Mutating a minibinder against a DUF3106 domain-containing protein from Bacteroidota

Target sequence: MKRFLFILSLFVLTTAPILAQDDDDVDDNATIRDKMSEYIQERLKLSPEEAKKFKPVFIEYFKDWKKTARENRGDNLVMRQKITDLQVKYRARFKEIVGEQRSNLIFTHQRGFIQELRRLRQERLKNNPGKRNPEGKTK

Starting binder: MDLQELLNKVFEILVDEEDNDEAFFFLMELNEEAEILEGEDEETIREKLEEFIENLEEAAKKNKKFRKAAYEIIDLIEDYLNS

Structure prediction before any mutation:
């Protein structure tokens, strides 16, 4: 129950230029990476002290993720293997911060965030059904 | 072109986008979904690719820096679906 409200809150923050009139401009500038990090922190119930240590390591992970994908472009099977290896490497680093049990769940929650954002986008499109062009080429 | 070739071309476009969180999000999503999609039947593949197009259009409306790449990917997928 609380997890769905948190996800909807994140989605509203990303889609609300209408509400960007005060210091919540910080919310309008929040990146998808930041929202994923916050989602994972909430799911794992990190203390403020744990969150301070988690955030910079998670940023490094994303940088290494992108680098790994770039280095293995053109071979998707090897890319998937290398991404998994990267996740095992970072699980060990996260274990020092959040403990073994929670470190084993980080990438499951990463996947959960991606899936939920996709579902929310589809629900928004369902609520605005008149925009589909059945055969139009939009060029 | 077949599905694997389509997915490789989409990966390359997304990976080549720099400093673009929308592209990075789609790259991560595609990385997780590509293996599953390659194992599905034709009807499921079509449904998933049409959903992907819709999500790309939504992202392109909100992110000017991603718009060119998003429509390039949409054109590739539509060409695949109509071939």
């Amino acid at each position: 129950m609380k997890r769905f409200l948190f996800i909807l809150s994140l989605f509203v923050l990303t889609t609300a230029p209408i509400l960007a009139q005060d210091d919540d401009d910080v919310d309008d500038n929040a990146t998808i990476r930041d929202k994923m990090s916050e989602y994972i922190q909430e799911r794992l119930k990190l203390s403020p002290e744990e969150a301070k240590k988690f955030k910079p390591v998670f940023i490094e992970y994303f940088k290494d993720w992108k680098k790994t994908a770039r280095e293995n472009r053109g071979d998707n099977l090897v890319m998937r293997q290398k991404i998994t290896d990267l996740q095992v490497k970072y699980r060990a680093r996260f274990k020092e911060i959040v403990g073994e049990q929670r470190s084993n769940l980080i990438f499951t929650h990463q996947r959960g965030f991606i899936q939920e954002l996709r579902r929310l986008r589809q629900e928004r499109l369902k609520n605005n059904p008149g925009k589909r062009n059945p055969e139009g080429k939009t060029k | 072109m077949d599905l694997q070739e389509l997915l490789n071309k989409v990966f390359e476009i997304l990976v080549d986008e720099e400093d673009n969180d929308e592209a990075f999000f789609f790259l991560m999503e595609l990385n997780e979904e590509a293996e599953i999609l390659e194992g599905e039947d034709e009807e499921t593949i079509r449904e998933k690719l049409e959903e992907f197009i819709e999500n790309l259009e939504e992202a392109a409306k909100k992110n000017k820096k991603f718009r060119k790449a998003a429509y390039e990917i949409i054109d590739l997928i539509e060409d695949y679906l109509n071939s």

All structures and binding effects here were computed rather than measured, and may be mistaken.

1. E32D/E35A changed two glutamates in binder helix 2. E32 formed a salt bridge with target R111, while E35 only grazed target R80. With the pair introduced, predicted affinity rose, and this variant became the parent for further mutation. D32 lost the salt bridge and A35 remained marginal, so these contacts did not readily explain the gain.

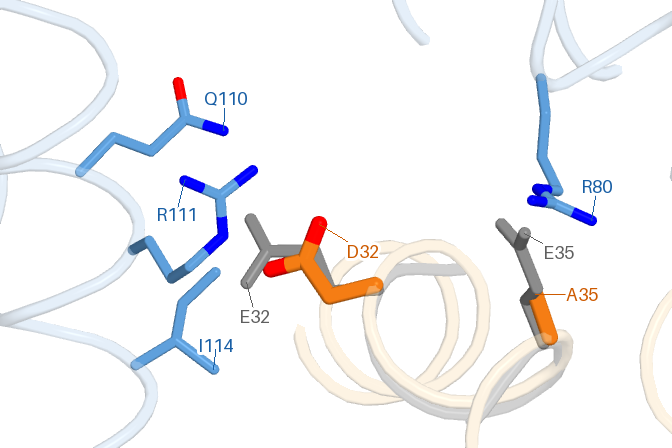
E32D/E35A near target R80, R111 and I114, with old side chains gray, new ones orange and target residues blue. Here and below, any dashes link polar atoms that lie close in one sampled model; only those that persist from model to model count as bonds in the text.

2. V15A/N31L altered V15 in helix 1, which rested against target A69, R70 and R73, and N31 in helix 2, which touched target W65 and M79. The modelled binder held the target more loosely, and the parent was kept. L31 added target R80 and I83, but A15 scarcely reached valine's partners. Lost packing was a plausible cause, although either mutation could have contributed.

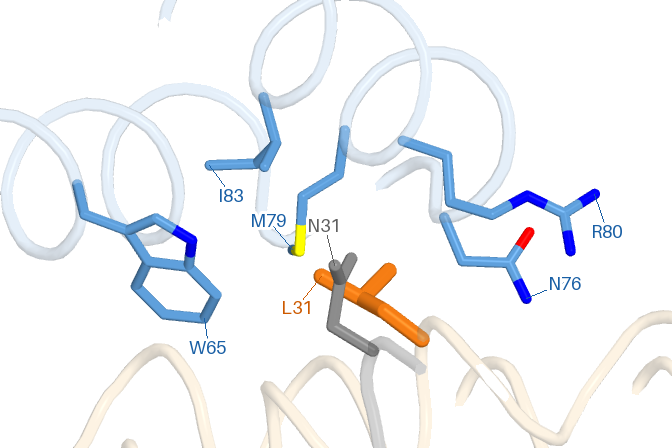
N31L with target W65, M79, R80 and I83.

3. F24W/E54D enlarged a helix 2 ring lying against target F62, W65 and K66, and shortened a helix 3 glutamate that skimmed target Q122 and L125. The variant behaved as a weaker binder in the prediction and was dropped. W24 exchanged target F62 for A69, and D54 paired with target R132. The larger ring may have fitted this aromatic patch less well.

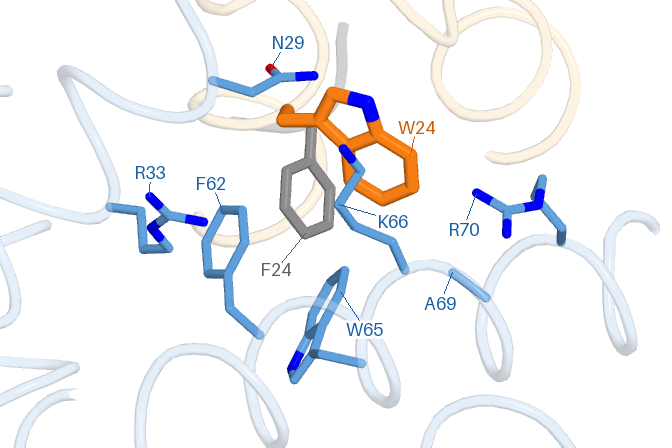
F24W with target F62, W65, K66 and A69.

4. N31W/E57R replaced the asparagine beside target W65 and M79, plus a helix 3 glutamate with no stable target partner. This binder was expected to bind far less avidly than the parent. W31 extended to target R80 and I83, while R57 stayed unengaged. As with leucine, more hydrophobic contact accompanied a loss, suggesting that position 31 suited something compact and polar.

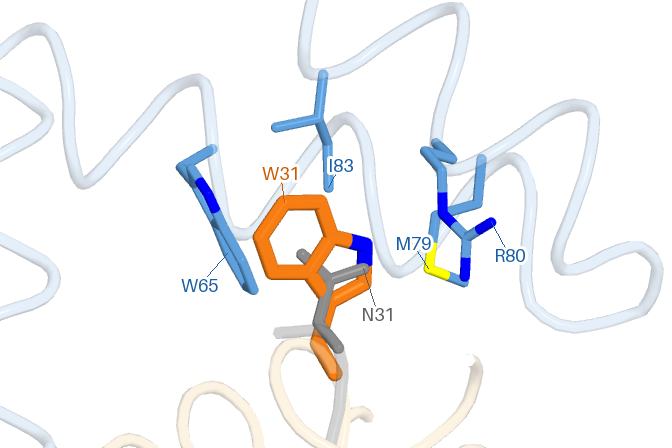
N31W among target W65, M79, R80 and I83.

5. N8Q/F25I changed N8 in helix 1, hydrogen-bonded to target N76, and F25 in helix 2, which contacted target I32, I114, L117 and R121. The model expected binding to rise, and both mutations were carried forward. Q8 kept the bond and added others to the target backbone at R73 and N76, while I25 retained target I32 and L117. The longer amide's reach may have helped, but the mutations were not separated.

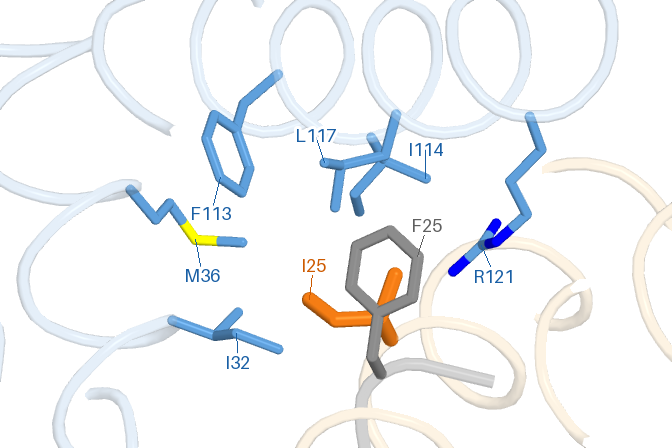
F25I with target I32, I114, L117 and R121.

6. F26L/N31L placed two leucines in helix 2, where F26 leaned on target R121 and N31 on target W65. With these introduced, computed affinity fell. L26 had no lasting contact, and L31 traded target W65 for R80. Losing the ring against arginine could have mattered, though this was also another setback involving a hydrophobic residue at binder position 31.

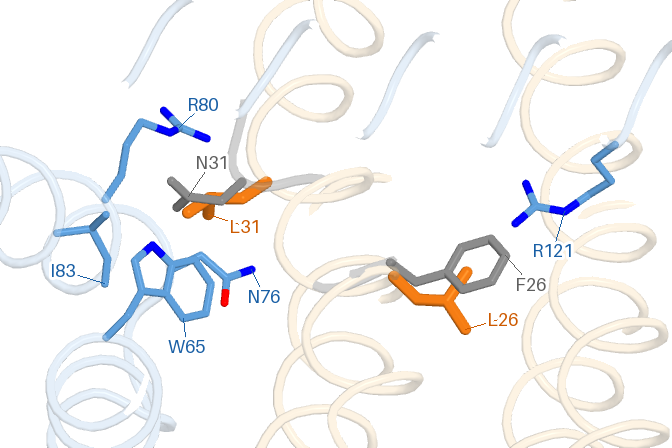
F26L/N31L with target W65, R80 and R121.

7. K62Q removed a positive charge in helix 3 that sat close to target R124. The resulting binder was predicted to bind much as before, so the parent stayed. Q62 only brushed target L19 and R124. Any repulsion had probably been mild, since flexible charged side chains can move apart.

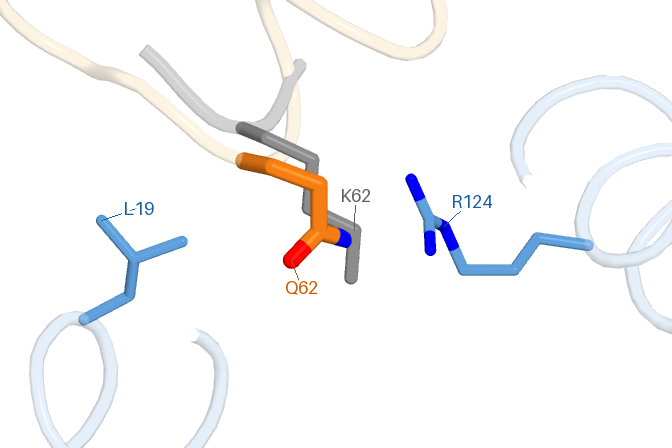
K62Q near target L19 and R124.

8. L7T/F11T put threonines into helix 1, where L7 had faint contact with target N76 and F11 lay against target N76 and M79. The variant was modelled as equivalent to the parent and was not retained. Both threonines hydrogen-bonded to target N76, T7 through a backbone bond, and T11 kept phenylalanine's packing partners. Polar bonds may have compensated for the smaller hydrophobic surface.

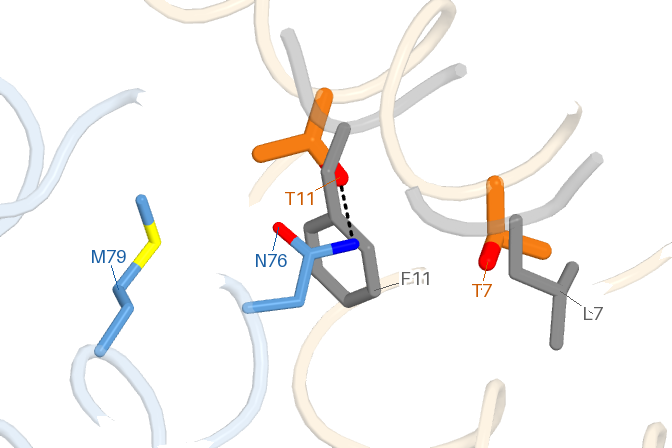
L7T/F11T beside target N76 and M79.

9. Q8K/N55H replaced the glutamine bonded to target R73 and N76, and a helix 3 asparagine touching target R121. This binder was expected to bind about as avidly as the parent, which remained in place. K8 gave up those bonds and touched target G74, while H55 met target R118, R121 and Q122, hydrogen-bonding to the last. A loss and a gain may have cancelled.

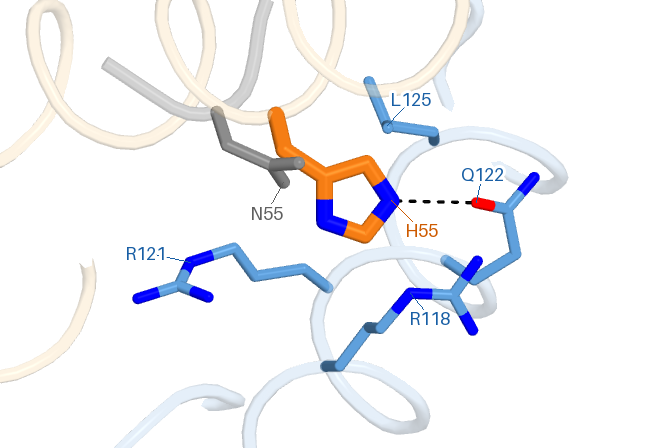
N55H with target R118, R121 and Q122.

10. V15E/E57D put a charge in place of the valine against target A69, R70 and R73, and shortened the unengaged binder E57. The model expected binding to fall sharply. E15 formed a salt bridge with target R73 and D57 touched target N133, but binder Q8 lost its bond to the R73 backbone. The salt bridge perhaps could not repay the cost of drawing a carboxylate out of water.

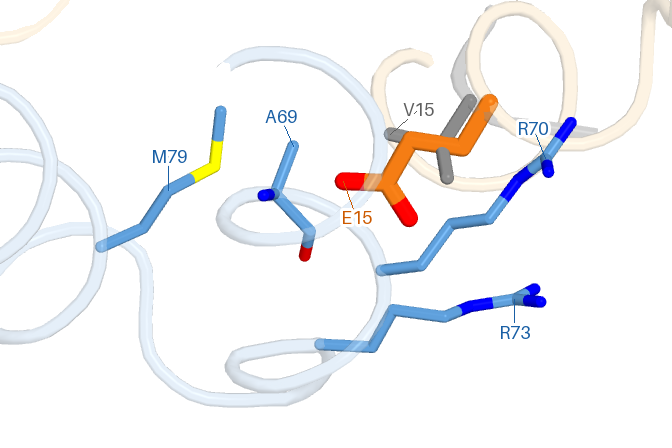
V15E with target A69, R70 and R73.

11. D32E restored the original glutamate where the aspartate now rested on target R111. With it introduced, predicted affinity held steady, and the parent kept D32. The salt bridge to R111 returned but apparently added little. This hinted that the gain in step 1 owed more to E35A, although that mutation was never tested alone.

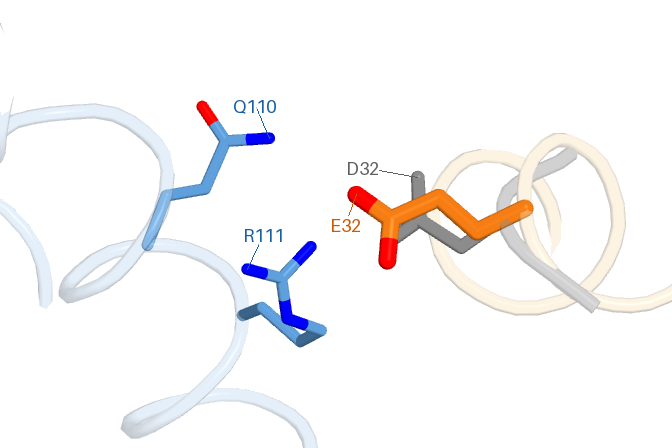
D32E beside target Q110 and R111.

12. V15A/N55Y trimmed the valine facing target A69, R70 and R73 and enlarged the asparagine facing target R121. The modelled binder held the target far more loosely. Its pose shifted, and A15 kept only target R73, although Y55 spread across target R118, R121, Q122 and L125. Given step 2, the missing valine was a likely contributor, but tyrosine's bulk could also have displaced the binder.

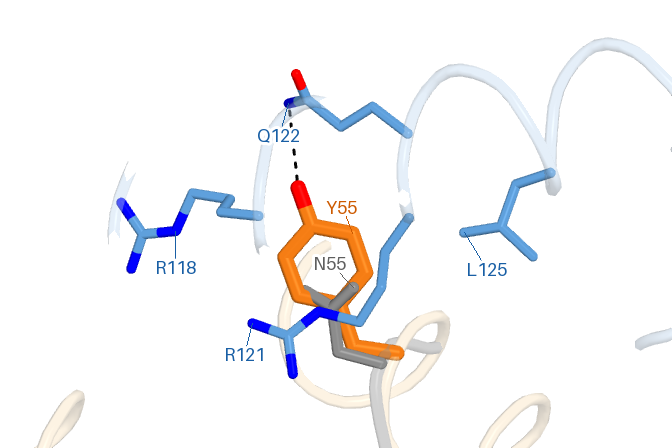
N55Y with target R118, R121, Q122 and L125.

13. V10I enlarged a helix 1 residue that had no consistent contact with the target. The variant was predicted to behave like the parent and was set aside. I10 did not engage the target either, which probably explained the lack of effect.

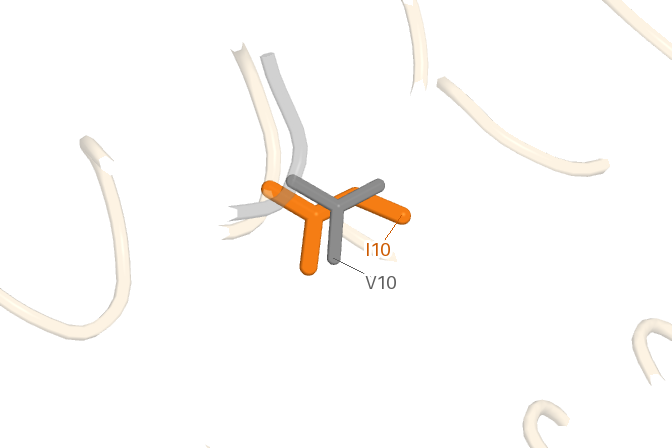
V10I, with no target residue near enough to be drawn.

14. V15I/D19L lengthened the valine against target A69, R70 and R73 and replaced a loop aspartate lacking a steady partner. This binder was expected to bind less avidly than the parent. I15 kept the same neighbors and L19 found none, while binder Q8 again lost its bond to the target R73 backbone. Even one extra carbon may have crowded the site, though the loop mutation could have shared the blame.

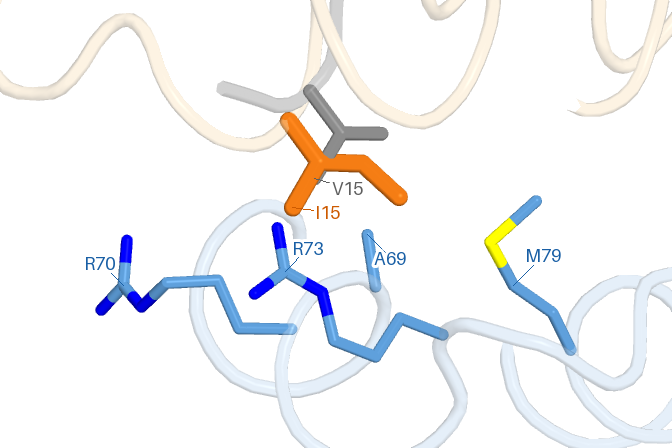
V15I among target A69, R70, R73 and M79.

15. E38K reversed the charge of a helix 2 glutamate salt-bridged to target R80. The model expected binding to fall. K38 made no stable contact, and the binder shifted on the target. Because this mutation came alone, it suggested that the charge pair helped hold the binder in position.

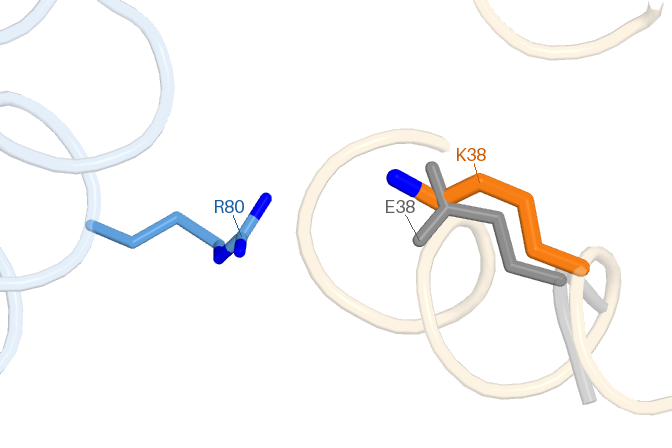
E38K near target R80.

16. E18M replaced a glutamate at the end of helix 1 that only just reached target R70. With it introduced, predicted affinity rose, and the variant became the parent. M18 lay against target K66 and R70, probably because its flexible, nonpolar side chain suited their hydrocarbon stems. Nearby, binder V15 exchanged target R70 for M79, and binder F11 gained target R80.

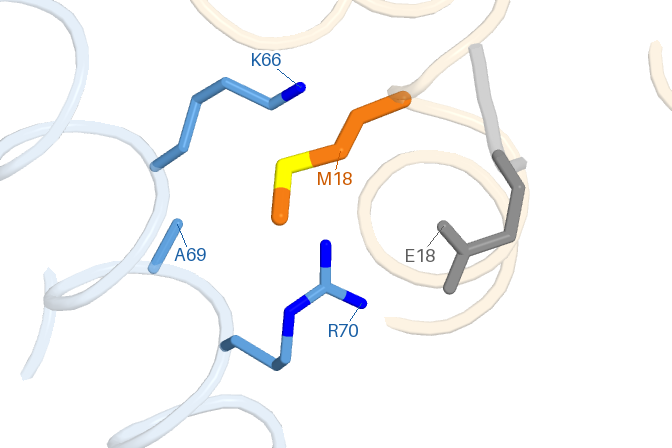
E18M with target K66, A69 and R70, the old binder overlaid on the new pose.

17. D21E/A59R lengthened a helix 2 aspartate touching target I32 and a helix 3 alanine grazing target R121. The binder was predicted to bind as before, and the parent was kept. E21 added target N29, while R59 settled against target R121 but near the positive R124. Salt bridges elsewhere were rearranged or lost, perhaps offsetting the added packing.

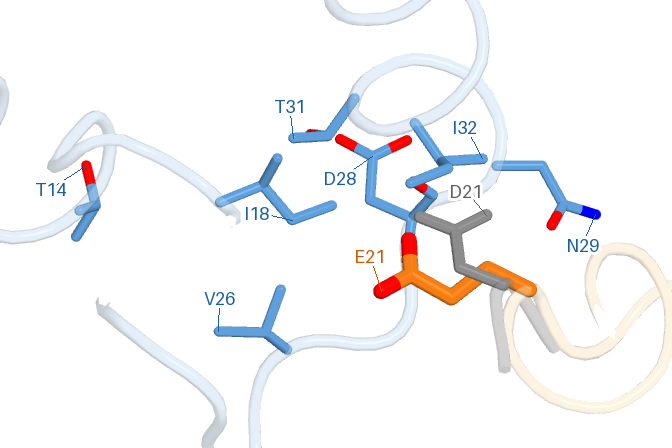
D21E near target N29 and I32.

The best design was the variant from step 16, carrying N8Q/E18M/F25I/E32D/E35A. It was predicted to bind far better than the starting binder, with a confidently modelled interface.

Final binder: MDLQELLQKVFEILVDEMDNDEAFIFLMELNDEAAILEGEDEETIREKLEEFIENLEEAAKKNKKFRKAAYEIIDLIEDYLNS

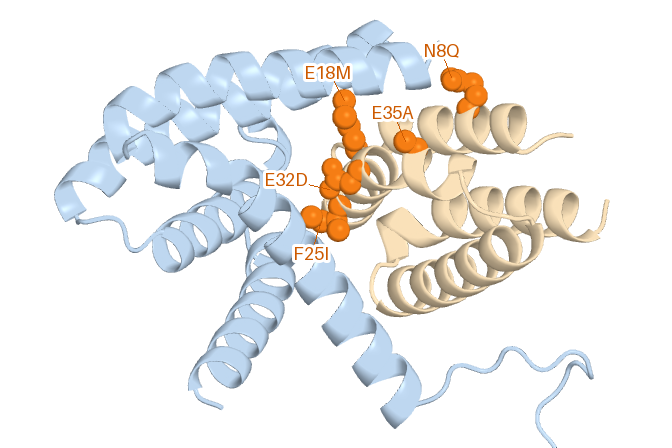
The final complex, with the target pale blue, the binder pale orange and the mutated side chains as orange spheres.

The predictions favored a hydrophobic center on binder helix 2, with F24 against target F62 and W65, and I25 against target I32, I114 and L117. Binder L27 and M28 also touched target W65, but were never varied. On helix 1, the favored set was Q8 for hydrogen bonds around target N76, valine at 15 beside target A69 and R73, and methionine at 18 along target K66 and R70. Around these, binder acids met target arginines. E38 with R80 had the most direct support, whereas a salt bridge from position 32 to R111 appeared dispensable.

The predictions argued against lysine at binder position 38. They also disfavored a smaller, larger or acidic residue at 15, leucine or tryptophan in place of N31, and tryptophan at 24, although each of those was tested only alongside another mutation. Side chains matched to their sites in size and polarity seemed to count for more than added contact alone.